# Changing a nanobody against a gammaproteobacterial toxin

The target is a toxin from Gammaproteobacteria: MSEYRLSEAAEQDLRDMYEFGFREFGELQADQFYNKLFDRIELMIDSPMLGKAADEIYPGLRRFEFTPYVVFYQIKDYGIYVLRLLRQSQIVKARHFETSLESDS

The starting binder is a nanobody, numbered sequentially along its chain: EVQLQASGGGFVQPGGSLRLSCAASGYIGGWPFMGWFRQAPGKEREFVSAIKRSGSSETYYADSVKGRFTISRDNSKNTVYLQMNSLRAEDTATYYCAPLLRVSDRGGPVTYDYWGQGTQVTVSS

Folding the sequences together gives this model.
């Protein structure tokens, strides 16, 4: 059976997401969002090509959107390896800085 | 900072009972489950049981302990318990408690990196 595995950074991203949701919206909403996200991760194990290529960021990187987040992953022999969970606004800002950045943020 | 204190282990004869406790302090948000794990010498750490930390009382058990172990919680004390009945020699292990984000057979749970010292359970005939 194919499986998912998480990087240490992705684990911390998931902890941060749940804690934010819990603090801002309460336990019920945080649990529902978390469970739906993991249902989607499990779908991606079975159909990893449903996400989009993100080779412009890193060779072999793929992504899928789970608003307001984006999940970054790679396809592996065992299933998928989740590298990061980032907010959509962060990714847009990072891209704008990659080609013209000379200053600290 | 989270402090997890597992206690209640001891020496017991087969068929006996023990009650383990896991008290958490400091950090109290951000983790939907508390779980028990065990590790016998020379073996991999294995999942024993989990309970949802708040809200509805969802519980999960490894097949090897189902029907013999009962997990419960006391949210006023931020404490989780594992009632272990009908103990067998193969239950001998160090028992650890840790928070987790999800119980799944499709991928490993997200747990804290800190497991504490654990509590020793020894079942000997």
């Amino acid at each position: 059976m194919s499986e998912y595995r998480l990087s240490e950074a992705a684990e911390q991203d998931l902890r941060d997401m749940y804690e934010f949701g819990f603090r801002e919206f309460g336990e019920l909403q945080a649990d529902q969002f978390y469970n739906k996200l993991f249902d989607r991760i499990e779908l991606m194990i079975d159909s990893p090509m449903l996400g989009k290529a993100a080779d412009e960021i890193y060779p072999g990187l793929r992504r899928f959107e789970f608003t307001p987040y984006v999940v970054f992953y790679q396809i592996k022999d065992y299933g998928i390896y989740v590298l990061r969970l980032l907010r959509q606004s962060q990714i847009v800002k990072a891209r704008h800085f990659e080609t013209s950045l000379e200053s600290d943020s | 900072e989270v402090q997890l204190q597992a206690s209640g282990g001891g020496f017991v004869q087969p068929g006996g009972s023990l009650r383990l406790s896991c008290a958490a302090s400091g950090y109290i948000g951000g983790w939907p489950f508390m779980g028990w794990f065990r590790q016998a010498p020379g073996k991999e750490r294995e999942f024993v049981s989990a309970i949802k930390r708040s809200g509805s009382s969802e519980t999960y058990y490894a097949d090897s302990v189902k029907g013999r172990f009962t997990i419960s919680r006391d949210n006023s004390k931020n404490t989780v318990y594992l009632q272990m009945n009908s103990l067998r020699a193969e239950d001998t292990a160090t028992y650890y408690c840790a928070p987790l984000l999800r119980v799944s057979d499709r991928g490993g749970p997200v747990t804290y990196d800190y497991w504490g010292q654990g509590t020793q359970v020894t079942v000997s005939s």

All structures and binding effects described here are computed, not measured.

## Design 1: Gly30Asp

Problem: The starting binder has no reliable predicted position on the target. What happens when its CDR1 residue Gly30 becomes aspartate?

Solution: Computed binding goes down. The placement remains uncertain, so no contacts explain why, and the starting binder stays the parent.

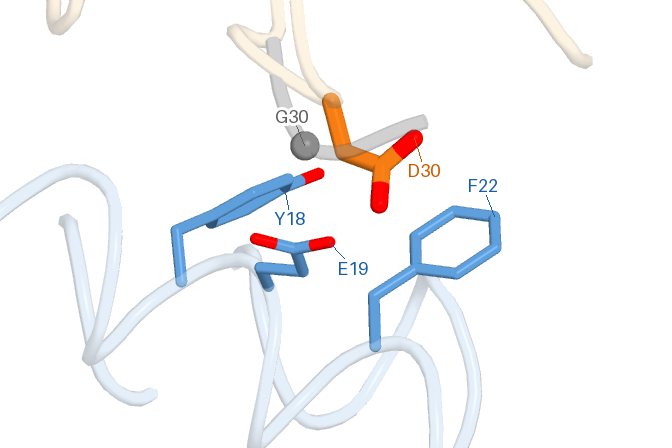
Gly30Asp near target Tyr18, Glu19 and Phe22, with the old side chain gray, the new one orange and target residues blue. Only one of the repeated predictions is pictured each time, with dashes for its possible hydrogen bonds; a bond that most other predictions lack is treated as absent in the text.

## Design 2: Trp31Tyr

Problem: Binder Trp31, also in CDR1, has no dependable contacts yet. How does tyrosine compare?

Solution: Predicted affinity increases greatly, and this design becomes the parent. Tyr31 hydrogen-bonds to target Glu11 and rests against Glu11 and Arg15. Its smaller ring and hydroxyl probably suit this charged patch of helix.

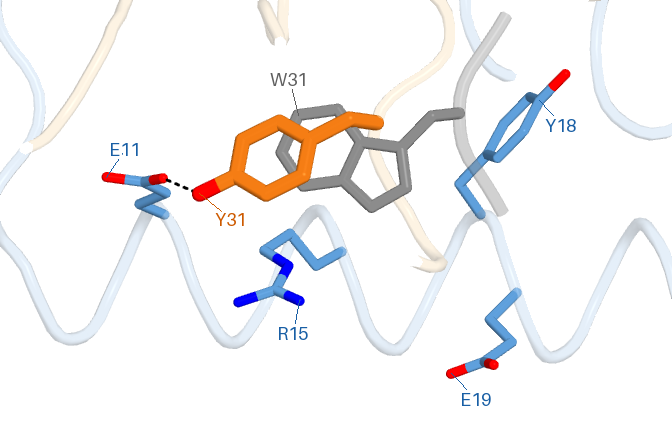
Trp31Tyr with target Glu11, Arg15, Tyr18 and Glu19.

## Design 3: Leu101Gln + Tyr112Trp

Problem: In CDR3, Leu101 lies against target Glu11 and Leu14, and its backbone hydrogen-bonds to Tyr34. Binder Tyr112 hydrogen-bonds to the target backbone at Leu6, Ser7 and Glu8 and touches Ser7, Glu8 and Glu11. What follows from changing both?

Solution: Computed binding goes down sharply, and the binder can no longer be placed reliably. Polar glutamine may suit the leucine's site poorly, or tryptophan may be too bulky; the pair cannot tell us which.

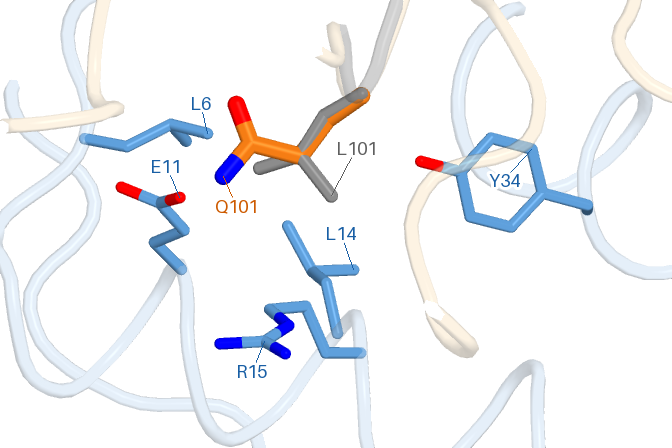
Leu101Gln, overlaid on the parent's pose, with target Leu6, Glu11, Leu14, Arg15 and Tyr34.

## Design 4: Gly108Asp

Problem: CDR3 residue Gly108 only grazes target Tyr4. What does aspartate do here?

Solution: Predicted affinity increases, and the change is carried forward. Asp108 forms a backbone-to-backbone hydrogen bond with target Tyr4, although binder Leu101 loses touch with target Leu14. Replacing flexible glycine may steady the loop beside the target's strand.

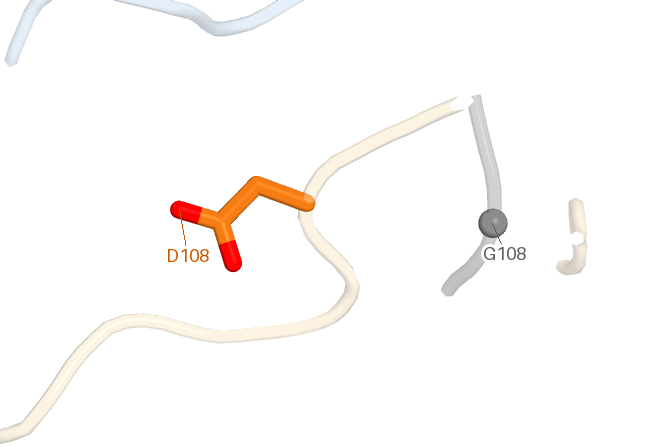
Gly108Asp, with the old binder overlaid on the new pose and no target residue close enough to draw.

## Design 5: Gly55Ser + Asp105Arg

Problem: The backbone of CDR2 residue Gly55 hydrogen-bonds to target Glu27, while CDR3 residue Asp105 makes no lasting contact. How do serine and arginine fare?

Solution: There is a large decrease in predicted affinity. Ser55 hardly reaches target Glu27, and Arg105 finds no partner. Binder Lys52 loses its salt bridge to Glu27, and contacts with target Glu19 and Glu42 also go. A disturbed CDR2 may contribute, though neither change is isolated.

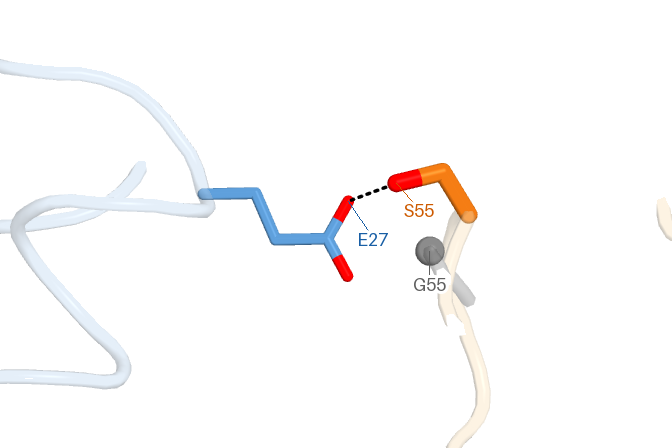
Gly55Ser with target Glu27.

## Design 6: Gly29Asn + Gly55Ser

Problem: Binder Gly29, in CDR1, and Gly55 make backbone hydrogen bonds to target Arg15 and Glu27, respectively. What if both gain side chains?

Solution: Computed binding goes far down. Asn29 leans on target Glu19, and Ser55 has no stable contact. Binder Ser54 trades its hydrogen bond to target Glu27 for one to Asp31, while the binder's Tyr31 and Lys52 lose their bonds to target Glu11 and Glu27. Either glycine may permit a loop shape that these bonds need.

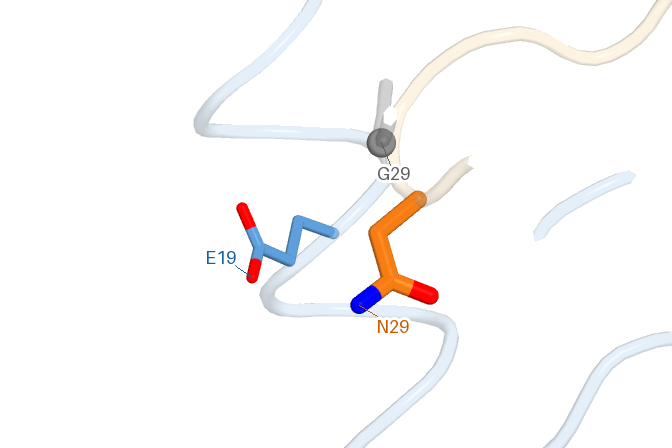
Gly29Asn with target Glu19.

## Design 7: Val110Gly

Problem: CDR3 residue Val110 makes no persistent contact with the target. What is the effect of removing its side chain?

Solution: Predicted affinity decreases. Gly110 brushes target Glu11, and the backbone of binder Thr111 gains a hydrogen bond to it. However, binder Tyr31, Arg102 and Ser104 lose hydrogen bonds to target Glu11, Asn35 and Glu42, respectively. The loop seems to rearrange at a net cost.

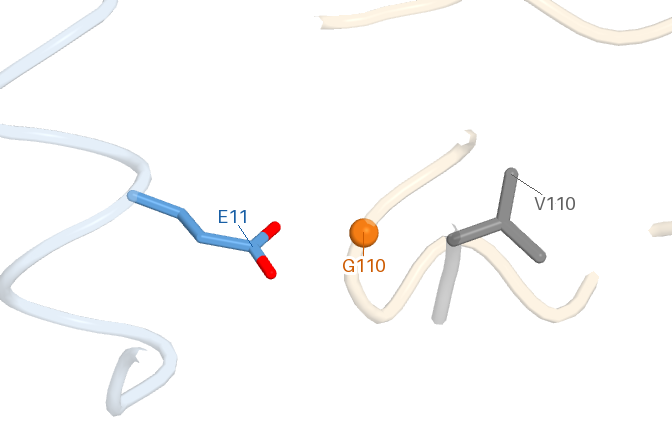
Val110Gly with target Glu11.

## Design 8: Val103Pro

Problem: Val103, in CDR3, also lacks a regular partner on the target. How does proline perform?

Solution: Down goes computed binding. Pro103 makes no lasting contact either, and its neighbor Arg102 loses the hydrogen bond to target Asn35. Proline's restricted backbone may misalign that arginine.

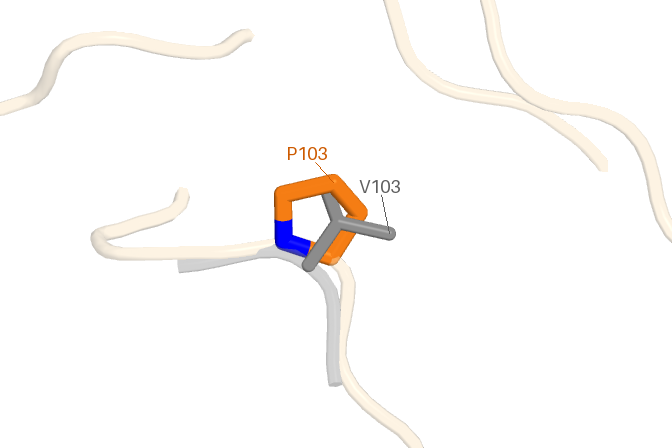
Val103Pro, with no target residue close enough to draw.

## Design 9: Tyr31Phe + Leu101Thr

Problem: Binder Tyr31 hydrogen-bonds to target Glu11 and lies against Arg15. Binder Leu101 touches target Glu11 and bonds to Tyr34 through its backbone. What do phenylalanine and threonine bring?

Solution: Predicted affinity decreases steeply, and no trustworthy pose remains. Phenylalanine lacks the hydroxyl, and threonine offers less nonpolar surface than leucine. Either loss could be responsible.

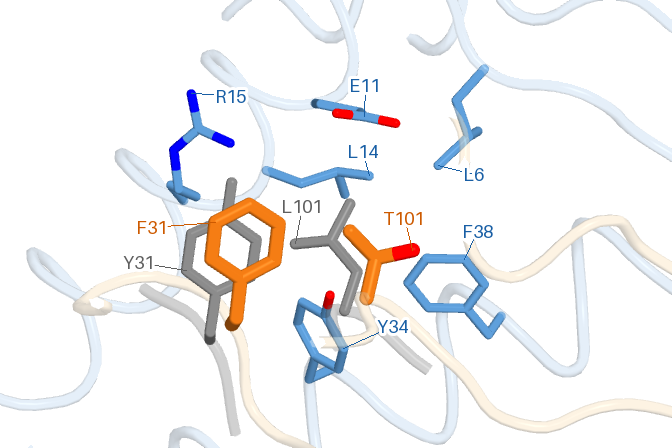
Leu101Thr and Tyr31Phe with target Leu6, Glu11, Leu14, Arg15, Tyr34 and Phe38.

## Design 10: Gly55Ser + Asp108Tyr

Problem: Binder Gly55 and Asp108 use their backbones to bond with target Glu27 and Tyr4, respectively. What results from this pair of replacements?

Solution: Computed binding goes down. Ser55 does hydrogen-bond to target Glu27, but Tyr108 merely skims target Ser2. Binder Arg106 also loses its hydrogen bonds to the backbone of target Ser2 and Tyr4. Losing the strand pairing probably outweighs a new salt bridge from binder Arg102 to target Glu42, though either change could be at fault.

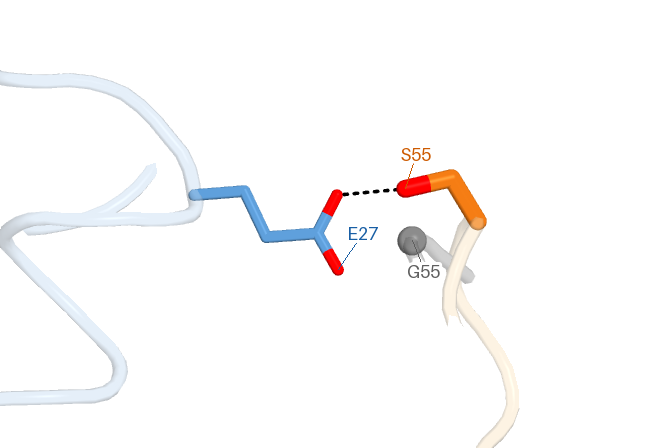
Gly55Ser with target Glu27.

## Design 11: Arg106Gln

Problem: CDR3 residue Arg106 forms a salt bridge with target Asp46, lies along Met1, Glu42 and Ile45, and hydrogen-bonds to the backbone of Ser2 and Tyr4. How does glutamine compare?

Solution: Predicted affinity decreases dramatically, and the binding position becomes uncertain. Shorter and neutral, glutamine cannot form the salt bridge and probably cannot span the target's strand and acidic helix as arginine does.

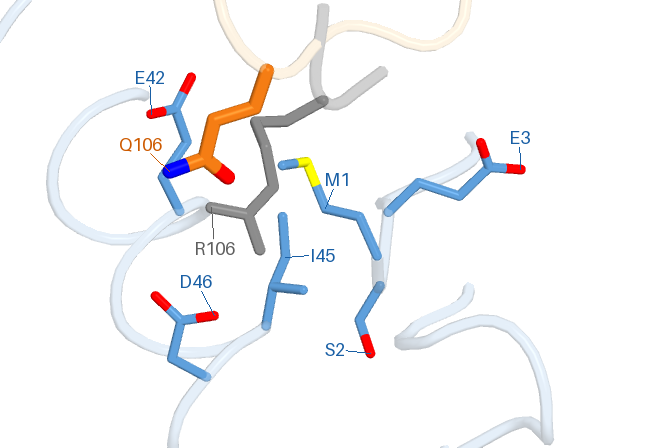
Arg106Gln, overlaid on the parent's pose, with target Met1, Ser2, Glu3, Glu42, Ile45 and Asp46.

## Design 12: Val110Gly + Thr111Gly

Problem: In CDR3, Val110 has no lasting contact, and Thr111 only brushes target Glu11. What happens when both become glycine?

Solution: Computed binding goes up, making this the new parent. The Gly111 backbone hydrogen-bonds to target Glu11, binder Leu101 regains target Leu14, and binder Asp108 engages target Tyr4 more fully.

Val110Gly alone lowers predicted affinity in this same parent, so Thr111Gly makes the difference, although it is never tested alone. Since Design 7 also has the bond to Glu11, the likelier explanation is that two glycines let the loop settle without breaking other contacts.

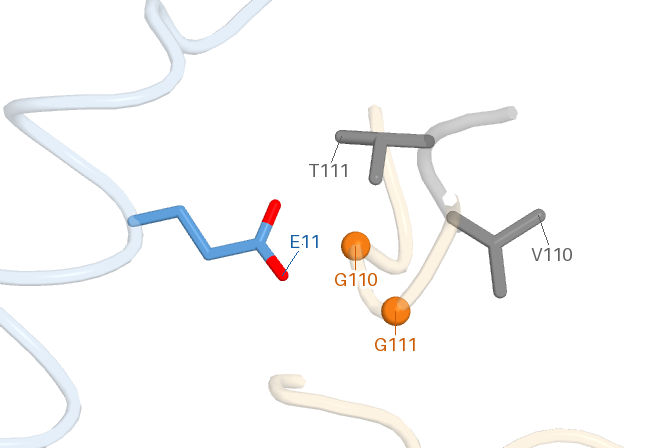
Thr111Gly and Val110Gly, with the old binder overlaid on the new pose, beside target Glu11.

## Design 13: Tyr31Gln

Problem: Binder Tyr31 hydrogen-bonds to target Glu11 and rests on Arg15. What does glutamine, another hydrogen-bond donor, do in its place?

Solution: The decrease in predicted affinity is large. The binder shifts, and Gln31 only grazes target Tyr34. Binder Gly29, Leu101 and Arg102 lose contacts with target Arg15, Leu14 and Asp39, respectively. Polarity alone seems insufficient without tyrosine's reach and flat ring.

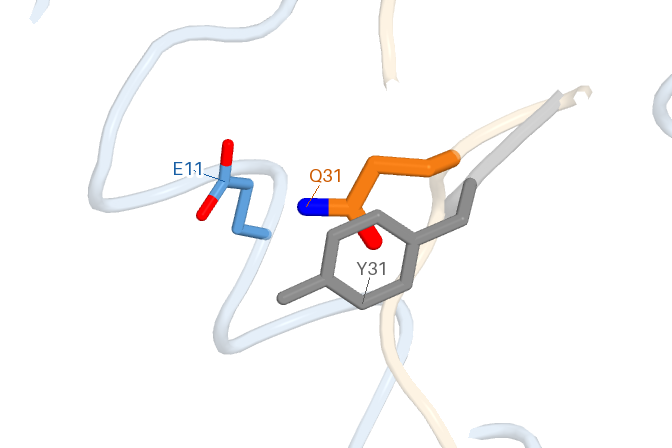
Tyr31Gln, with the old binder overlaid on the new pose, beside target Glu11.

## Design 14: Gly55Lys

Problem: The backbone of binder Gly55 hydrogen-bonds to target Glu27. What does a positive side chain do beside this acid?

Solution: Computed binding goes down. Lys55 keeps the backbone bond but forms no salt bridge, and binder Lys52 loses its own bridge to target Glu27. Together with the serine designs, this suggests that a side chain here disturbs the fit of CDR2.

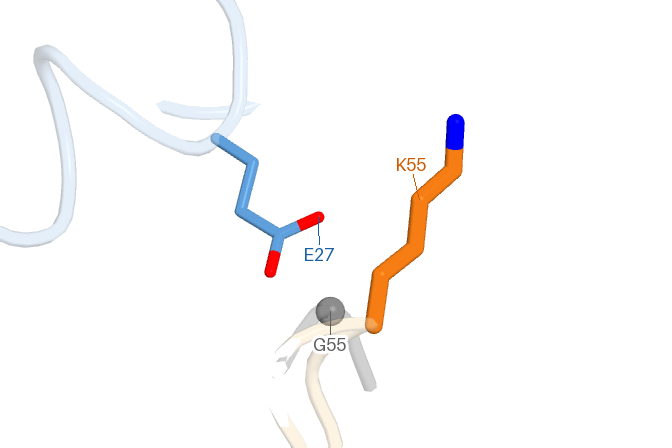
Gly55Lys with target Glu27.

## Design 15: Tyr112Arg

Problem: In the current parent, CDR3 residue Tyr112 makes only faint contact with target Glu11. How does arginine fare?

Solution: Predicted affinity is essentially unchanged, and the parent is kept. Arg112 finds no stable partner. Binder Arg102 gains a salt bridge to target Glu42 but loses its bond to Asn35, among other small trades. Position 112 appears peripheral in this parent.

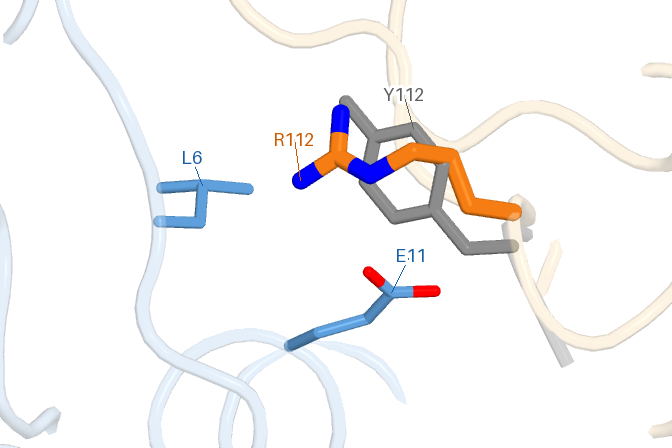
Tyr112Arg with target Leu6 and Glu11.

## Design 16: Leu101Ile + Gly107Arg

Problem: Binder Leu101 sits against target Glu11 and Leu14, with a backbone bond to Tyr34. CDR3 residue Gly107 lightly touches target Glu3 and Tyr4. What do isoleucine and arginine do?

Solution: Computed binding goes down heavily. Ile101 contacts target Glu11, Leu14, Tyr34 and Phe38, while Arg107 meets Tyr4 and Leu6 and forms a salt bridge with Glu11. Binder Asp108, however, loses a hydrogen bond to target Tyr4 and its packing with Tyr4 and Leu6, ending up near oppositely charged Arg5 and like-charged Glu3. The new contacts may come at the expense of the fit along the strand, but neither change is isolated.

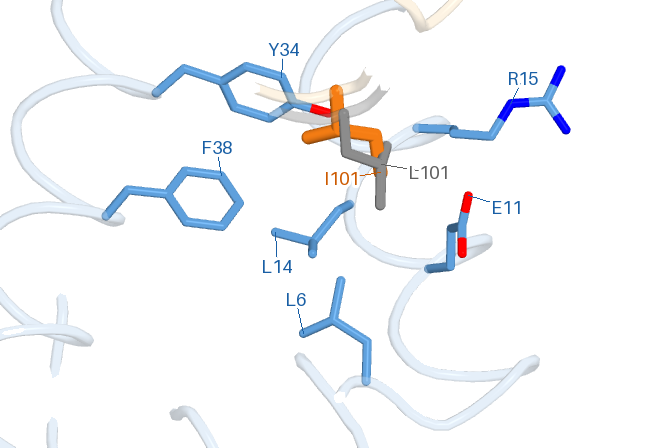
Leu101Ile with target Leu6, Glu11, Leu14, Arg15, Tyr34 and Phe38.

## What this target wants from a binder

Design 12 is the best overall, with a confidently modelled interface and far higher predicted affinity than the start. It carries Trp31Tyr + Gly108Asp + Val110Gly + Thr111Gly: EVQLQASGGGFVQPGGSLRLSCAASGYIGGYPFMGWFRQAPGKEREFVSAIKRSGSSETYYADSVKGRFTISRDNSKNTVYLQMNSLRAEDTATYYCAPLLRVSDRGDPGGYDYWGQGTQVTVSS

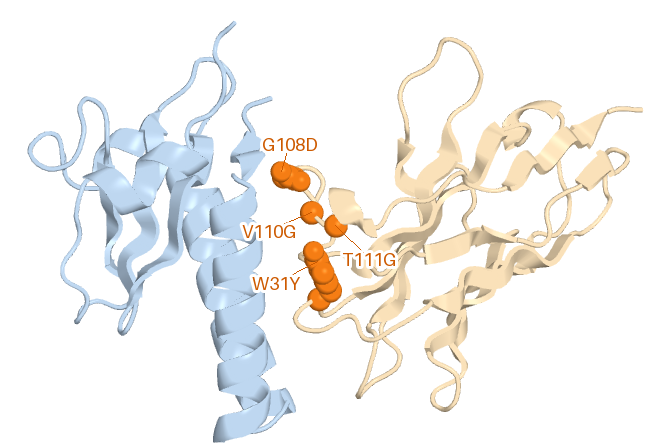
The final complex, with the target pale blue, the binder pale orange and side chains that differ from the start as orange spheres.

The predictions favor two anchors on the binder: tyrosine at 31, with its ring and hydroxyl facing target Arg15 and Glu11, and a long, positive arginine at 106, reaching target Asp46. Nonpolar Leu101 against target Leu14 is worth keeping, though it is only ever changed alongside another residue.

Binder Lys52 and Arg102 supply positive charge to target Glu27, Asp31 and Asp39, while Ser54 and Ser104 hydrogen-bond to target Glu27 and Glu42. Backbone fit also appears important, favoring binder Asp108 along the target's Tyr4 to Leu6 strand, glycines at 29, 30 and 55, and the glycine pair at 110 and 111.

The predictions argue against replacing either anchor, putting proline at binder position 103, using Val110Gly alone, or adding positive charge simply because a target acid is nearby. A new contact is a poor trade when it displaces those already holding the loops in place.